# Shaping a minibinder against BtrO

On one helix of BtrO, a monooxygenase from Niallia circulans, a phenylalanine sits among charged and polar neighbors. Its greasy ring is part of the site covered by a 91-residue helical minibinder, whose variants we compare here.

Target sequence: MDNKERNTLYQVVYAISGVTGEDGDELVETFKQGPMEVDKRDFFEIVQRVESLFDCTLDMNLEGPYLIHADEIVTKITKLNV

Starting binder: GVPISKEEMNKVRQNAFYVLEAAPRSGSKEIKRLADQFLDVFAEFMKTVLHTDDVELAAELVEELKEIKRKVKKLARARGLELIDPNPDDD

Modelled complex:
Amino acid sequence: MDNKERNTLYQVVYAISGVTGEDGDELVETFKQGPMEVDKRDFFEIVQRVESLFDCTLDMNLEGPYLIHADEIVTKITKLNV
Amino acid sequence: GVPISKEEMNKVRQNAFYVLEAAPRSGSKEIKRLADQFLDVFAEFMKTVLHTDDVELAAELVEELKEIKRKVKKLARARGLELIDPNPDDD
């Protein structure tokens, strides 16, 4: 993972941590294992904060399940910056 | 899709963050209900902007989002919750 991807991951993790209250280092470990399930309000807030931070469009399905795929988010943001 | 400026989109997002901050802090079932309503209307607004050309529906949904925020603001103020309104000019 290059430095740009690592920096993007930390920014995404910080945004998620600010919404859920979970520790950033614990979130990184969680995302190594797969997506994280959150409630509807947290899902909405995470998506909208990341969209605002990176000026991007993410898939926002409020019907559920509410899964955060941090790897897919980082990949999408990195492609926007190529 | 319906054209919307980055500035207008961010105004809608900032109202969402205001509503989402008020809901858990208020202890009010009505404010929580309004927050959930805001999210559902926001989802419909995004579907309209991304997947249709219906400019009038998009404008109607923005006005509905503003009205929900105004209701939340009134109720929050009545309960002594001092949150900064990100878009005071929308009143």
């Amino acid at each position: 993972m290059d430095n740009k991807e690592r920096n993007t991951l930390y920014q995404v993790v910080y945004a998620i941590s600010g919404v859920t209250g979970e520790d950033g280092d614990e979130l990184v470990e969680t995302f190594k294992q797969g997506p994280m399930e959150v409630d509807k309000r947290d899902f909405f807030e995470i998506v909208q904060r990341v969209e605002s931070l990176f000026d991007c469009t993410l898939d926002m399905n409020l019907e559920g399940p509410y899964l955060i795929h941090a790897d897919e988010i980082v990949t999408k943001i990195t492609k926007l910056n190529v | 899709g319906v054209p919307i400026s980055k500035e207008e989109m961010n105004k809608v997002r900032q109202n969402a963050f205001y509503v989402l901050e008020a809901a858990p802090r208020s202890g009010s079932k009505e404010i929580k209900r309004l927050a959930d309503q805001f999210l559902d209307v926001f989802a419909e607004f995004m579907k309209t902007v991304l997947h249709t050309d219906d400019v009038e529906l998009a404008a109607e949904l923005v006005e509905e989002l503003k009205e929900i925020k105004r209701k939340v603001k009134k109720l929050a103020r009545a309960r002594g919750l001092e949150l900064i309104d990100p878009n005071p000019d929308d009143d």

Every structure and change in binding described here is a computational prediction, with nothing measured in a lab.

At the start, the binder's Ala16, Leu20, Leu39 and Phe42 surround that ring, the target's Phe44, while salt bridges form nearby. Each step mutates the best design so far, called the parent.

## 1. Positions 32 and 59

The binder gets arginine in place of Lys32 on helix 2 and glutamate in place of Ala59 on helix 3. Lys32 only grazes the target's Arg41, and Ala59 has no lasting contact.

The pair is predicted to be deleterious and is dropped. Neither new residue engages the target, and Arg41 loses its salt bridge to binder Asp36 and its packing with Leu39. The bulkier arginine may unsettle this corner, though Glu59 could also contribute.

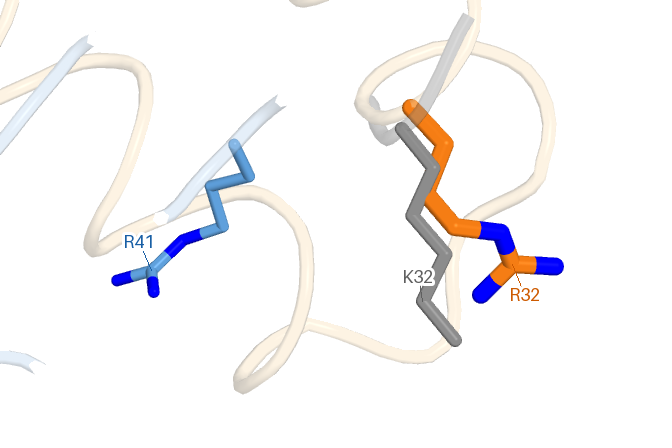
Arginine (orange) in place of binder Lys32 (gray), with the target's Arg41 in blue. Throughout, dashed lines are the polar contacts of just the one model drawn; the text follows the consensus of the predictions, so the two can differ.

## 2. Positions 14 and 32

Next come asparagine in place of Gln14 on helix 1 and glutamate in place of Lys32. Gln14 makes no regular contact, while Lys32 brushes the target's Arg41.

This variant scores far above the parent and replaces it. Glu32 forms a salt bridge with Arg41, and binder Leu39 and Ala43 gain packing against target Lys40 and Phe44, respectively. Pairing opposite charges plausibly helps here, but Asn14, despite making no contact, may share the credit.

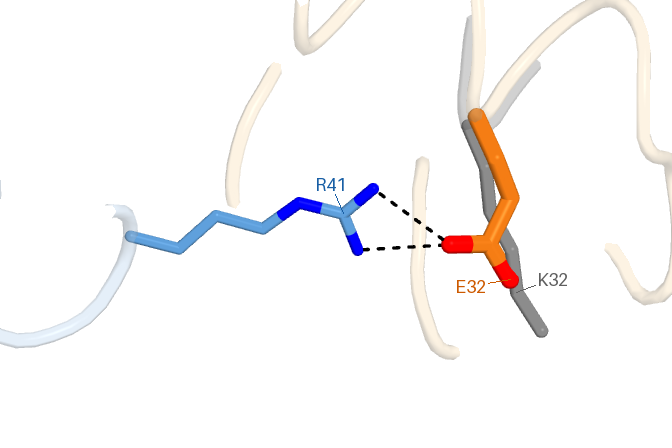
Glutamate in place of binder Lys32, with target Arg41.

## 3. Positions 24 and 42

This step puts lysine in place of Pro24 on helix 1 and histidine in place of Phe42 on helix 2. The proline is off the interface, whereas Phe42 rests against target Phe44 and Gln48.

The prediction is neutral, so the parent stays. Lys24 bridges to target Glu45 but lies near the like-charged Arg49, and His42 only skims the surface. Gains and losses may cancel.

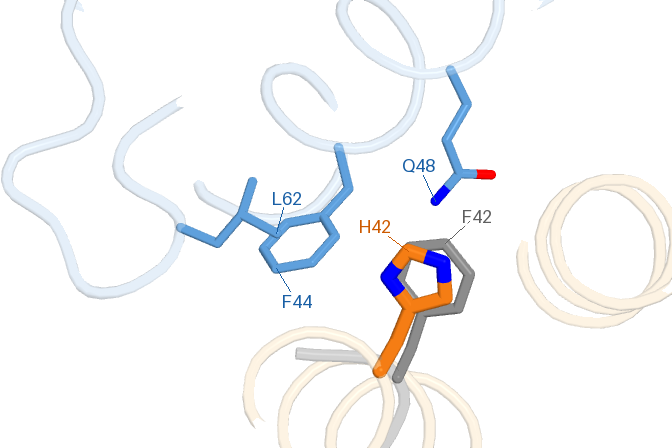
Histidine in place of binder Phe42, with target Phe44, Gln48 and Leu62.

## 4. Positions 15 and 46

The mutations are alanine in place of Asn15, a noncontacting residue on helix 1, and lysine in place of Met46, which leans on target Leu62 from helix 2.

The variant scores level with the parent and is set aside. Lys46 still meets Leu62 and adds a salt bridge to target Glu51. Its hydrocarbon stem probably substitutes for methionine, while the bridge may only repay the cost of drawing a charge out of water.

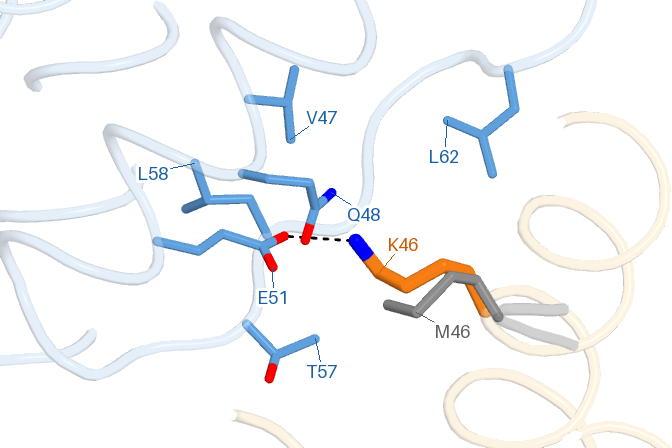
Lysine in place of binder Met46, with target residues including Glu51 and Leu62.

## 5. Positions 40 and 81

Here the binder has glutamate in place of Asp40 on helix 2 and aspartate in place of Leu81 in a loop. Asp40 pairs with target Lys40, while Leu81 has no target partner.

Together they are predicted to be deleterious, and neither is kept. Glu40 preserves the salt bridge, but the one between binder Lys6 and target Asp55 disappears. The contacts do not reveal which mutation is responsible.

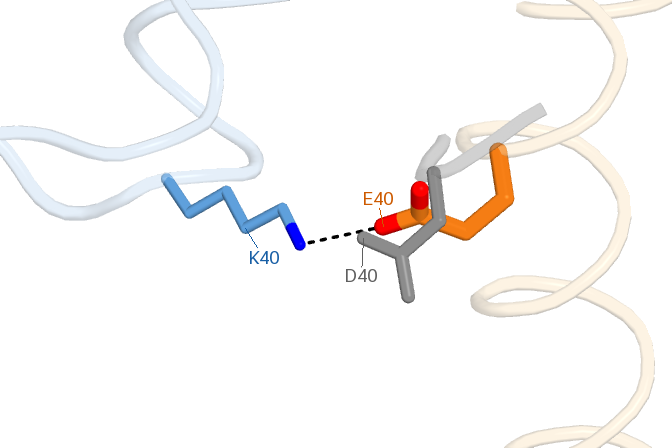
Glutamate in place of binder Asp40, with target Lys40.

## 6. Position 39

A single mutation puts tyrosine in place of Leu39, which nestles against target Lys40, Arg41 and Phe44 from helix 2.

It scores far below the parent and is discarded. The binder can no longer be placed reliably on the target. A spot that suits leucine is probably too tight for a large, rigid ring with a polar tip.

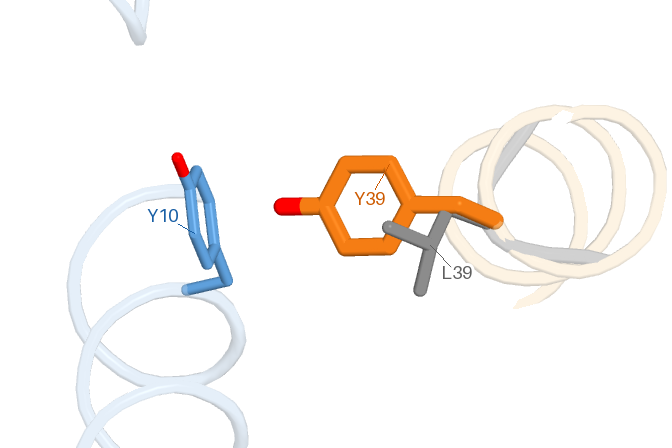
Tyrosine in place of binder Leu39, with the old binder overlaid on the new pose and target Tyr10 drawn.

## 7. Positions 32 and 51

Helix 2 receives arginine in place of Glu32 and lysine in place of His51. Glu32 bridges to target Arg41, and His51 hydrogen-bonds to target Asp59.

The predicted effect is strongly deleterious, so the parent stands. Arg32 trades the salt bridge for a backbone hydrogen bond to Arg41, and Lys51 lets go of Asp59. Either loss could matter, as could crowding one arginine against another.

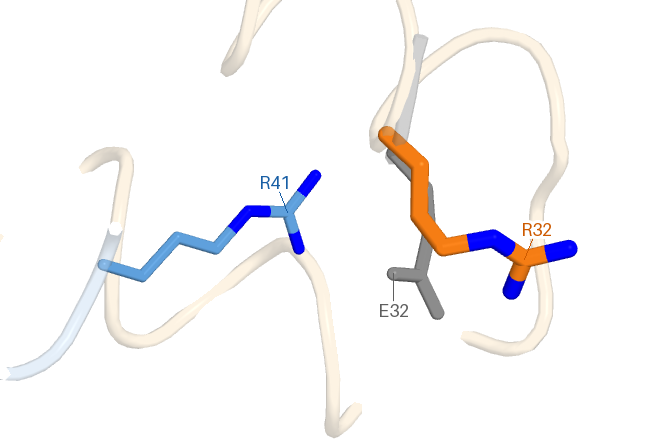
Arginine in place of binder Glu32, with target Arg41.

## 8. Position 17

Helix 1 gets leucine in place of Phe17, whose ring lies across target Glu45, Gln48 and Arg49.

The mutation is predicted to be beneficial and joins the parent. Leu17 still meets Glu45 and Gln48, while binder Leu20 gains contact with target Phe44, and binder Phe42 with target Leu62. A smaller side chain on this polar ridge may let its neighbors settle closer.

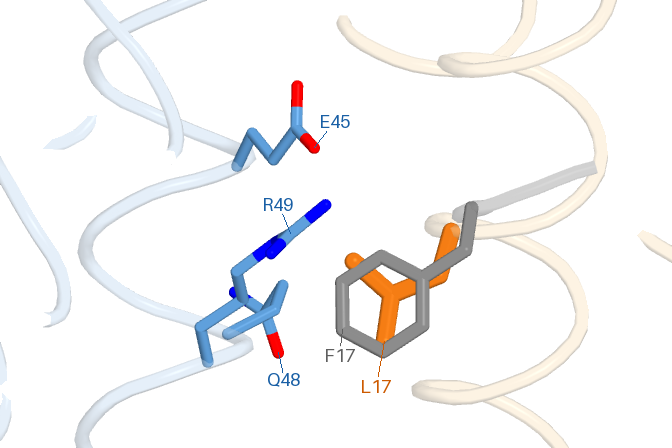
Leucine in place of binder Phe17, with target Glu45, Gln48 and Arg49.

## 9. Positions 24 and 25

This variant carries lysine in place of Pro24 and valine in place of Arg25. Neither original helix 1 residue consistently touches the target.

It scores about the same as the parent, which is retained. Lys24 again bridges to target Glu45, and Val25 makes no contact. A salt bridge at the rim may be too exposed to water to add much.

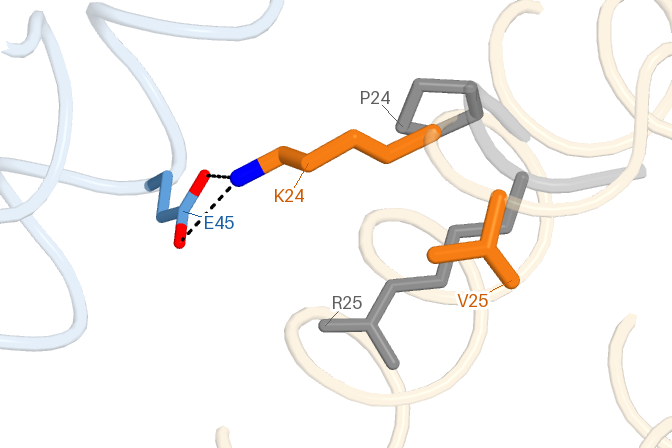
Lysine and valine in place of binder Pro24 and Arg25, with target Glu45.

## 10. Positions 32 and 39

Now helix 2 has aspartate in place of Glu32 and tryptophan in place of Leu39. Both original residues touch target Arg41, and Leu39 also meets Lys40 and Phe44.

The pair is predicted to be highly deleterious and is dropped. No dependable binding arrangement emerges. The tyrosine result makes bulk at position 39 the likelier cause, although aspartate's shorter reach may contribute.

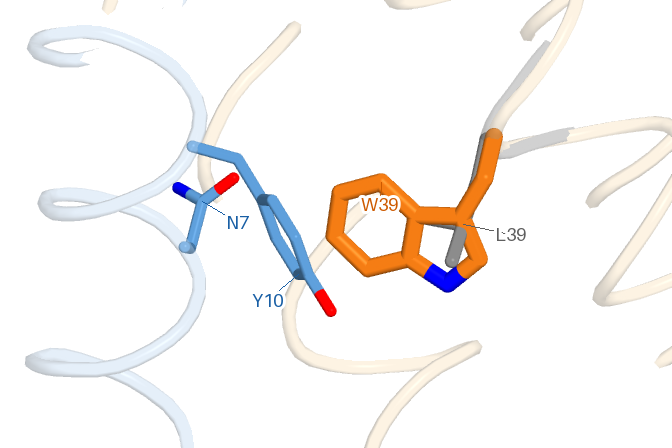
Tryptophan in place of binder Leu39, with the old binder overlaid on the new pose and target Asn7 and Tyr10 drawn.

## 11. Positions 25 and 42

Valine in place of Arg25 is combined with histidine in place of Phe42. Arg25 lacks a target partner, while Phe42 touches target Phe44, Gln48 and Leu62.

The outcome is predicted to be neutral, leaving the parent unchanged. His42 keeps only the Phe44 contact, which suggests that a smaller, more polar ring is enough here.

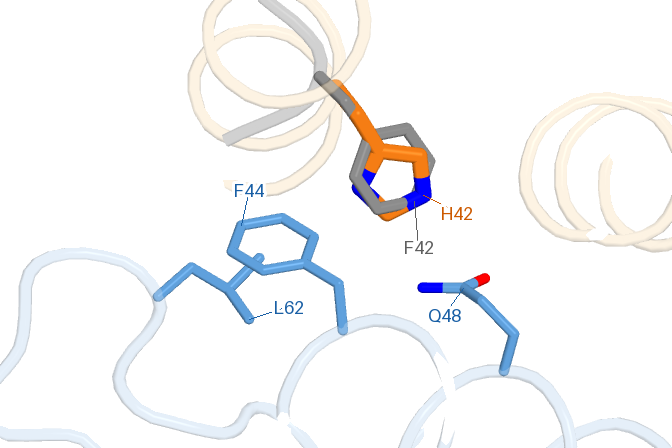
Histidine in place of binder Phe42, with target Phe44, Gln48 and Leu62.

## 12. Positions 37 and 68

The binder takes glutamate in place of Gln37 on helix 2 and leucine in place of Ile68 on helix 3. Neither original residue holds a contact with the target.

This variant scores on a par with the parent and is not kept. The new side chains also stay off the interface, which probably explains the lack of effect.

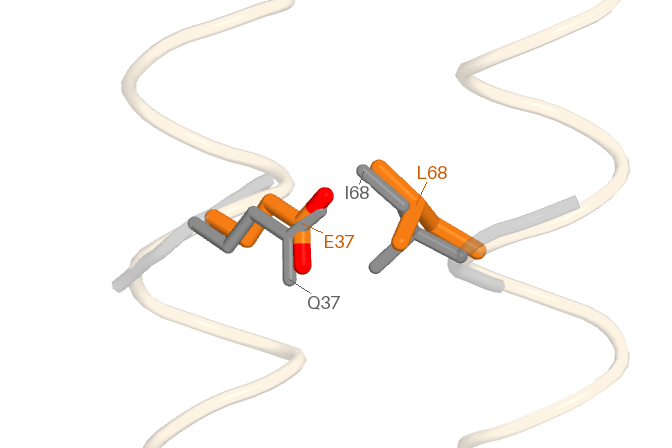
Glutamate and leucine in place of binder Gln37 and Ile68, with no target residue near enough to draw.

## 13. Positions 32 and 75

This step puts lysine in place of Glu32, a partner of target Arg41, and lysine in place of Leu75, a noncontacting residue on helix 3.

The pair is predicted to be neutral, and the parent remains. Lys32 loses the salt bridge but still lies against Arg41. Unless Lys75 compensates from outside the interface, that bridge seems dispensable in this parent, perhaps because binder Asp36 also pairs with Arg41.

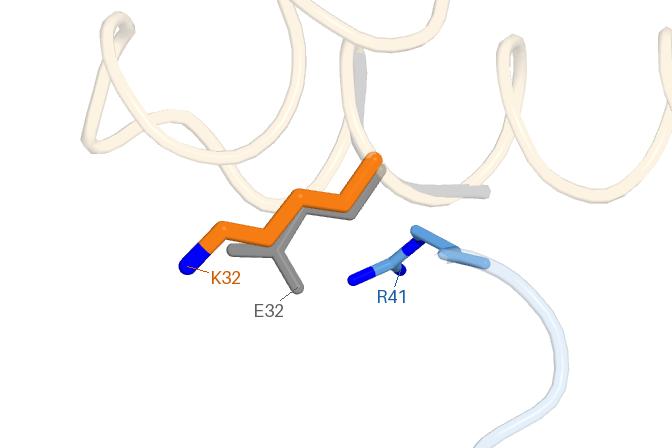
Lysine in place of binder Glu32, with target Arg41.

## 14. Positions 42 and 68

Histidine in place of Phe42 now accompanies leucine in place of Ile68. Of the old residues, only Phe42 meets the target, at Phe44, Gln48 and Leu62.

The combination scores slightly above the parent, and both mutations carry forward. His42 rests on Phe44, while target Gln48 gains packing with binder Ala16 and loses a hydrogen bond to Arg13. Both mutations also appear in neutral variants, and the contacts do not clearly explain this small gain.

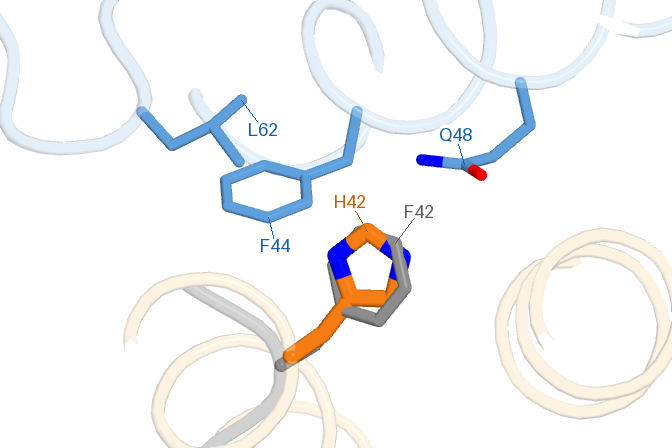
Histidine in place of binder Phe42, with target Phe44, Gln48 and Leu62.

## 15. Positions 13 and 16

Helix 1 receives asparagine in place of Arg13 and tyrosine in place of Ala16. Arg13 bridges to target Glu51 and hydrogen-bonds to Thr57 and the backbone of Cys56. Ala16 sits against target Gln48.

Scoring far below the parent, this variant is discarded. Its position on the target becomes uncertain. Asparagine probably cannot reach arginine's partners, and tyrosine may not fit alanine's space, but the two effects cannot be separated.

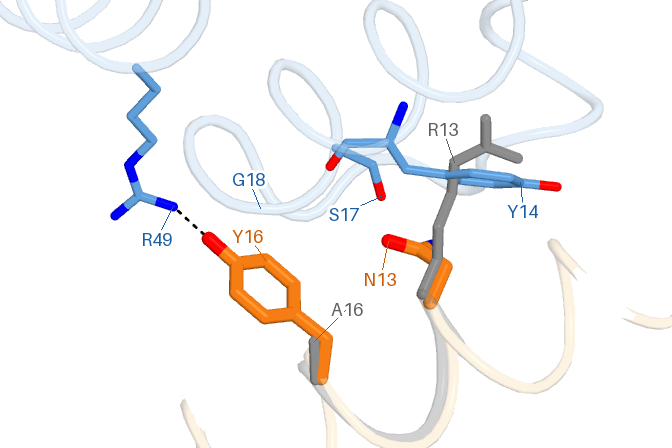
Asparagine and tyrosine in place of binder Arg13 and Ala16, with the old binder overlaid on the new pose and target Tyr14, Ser17, Gly18 and Arg49 drawn.

## What BtrO wants from a binder

The best design comes from step 14 and carries Asn14, Leu17, Glu32, His42 and Leu68. It scores far above the start, with a confidently predicted interface.

Final binder: GVPISKEEMNKVRNNALYVLEAAPRSGSKEIERLADQFLDVHAEFMKTVLHTDDVELAAELVEELKELKRKVKKLARARGLELIDPNPDDD

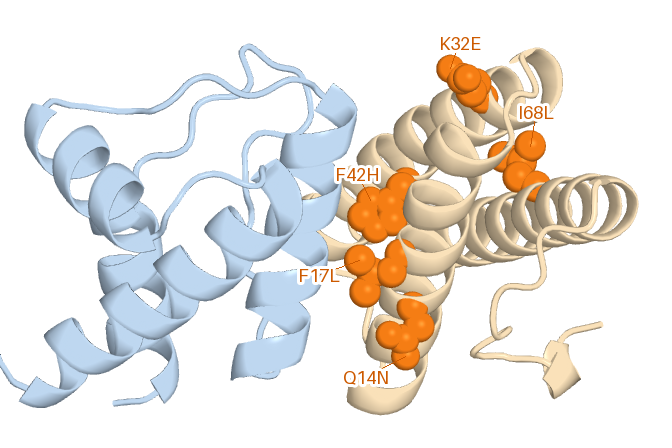
The final complex, with the target pale blue, the binder pale orange and side chains that differ from the start as orange spheres.

The predictions favor compact, nonpolar side chains at the center. Binder Leu20, Leu39 and Ala43 enclose target Phe44, joined by histidine or phenylalanine at position 42. Beside target Gln48, binder Ala16 fits, and leucine is preferred to phenylalanine at 17.

Around this core, the modelled interface pairs opposite charges. Binder Glu32, Asp36 and Asp40 face target Arg41 and Lys40, while binder Lys6, Arg13 and Lys47 meet target Asp55, Glu51 and Glu63. Binder Met46, Leu50 and His51 cover the adjoining target loop. Extra salt bridges from positions 24 or 46 bring no evident gain.

The predictions argue most directly against a large aromatic at binder position 39. On the weaker evidence of paired mutations, they also discourage arginine at 32, replacing His51, shortening Arg13 and enlarging Ala16.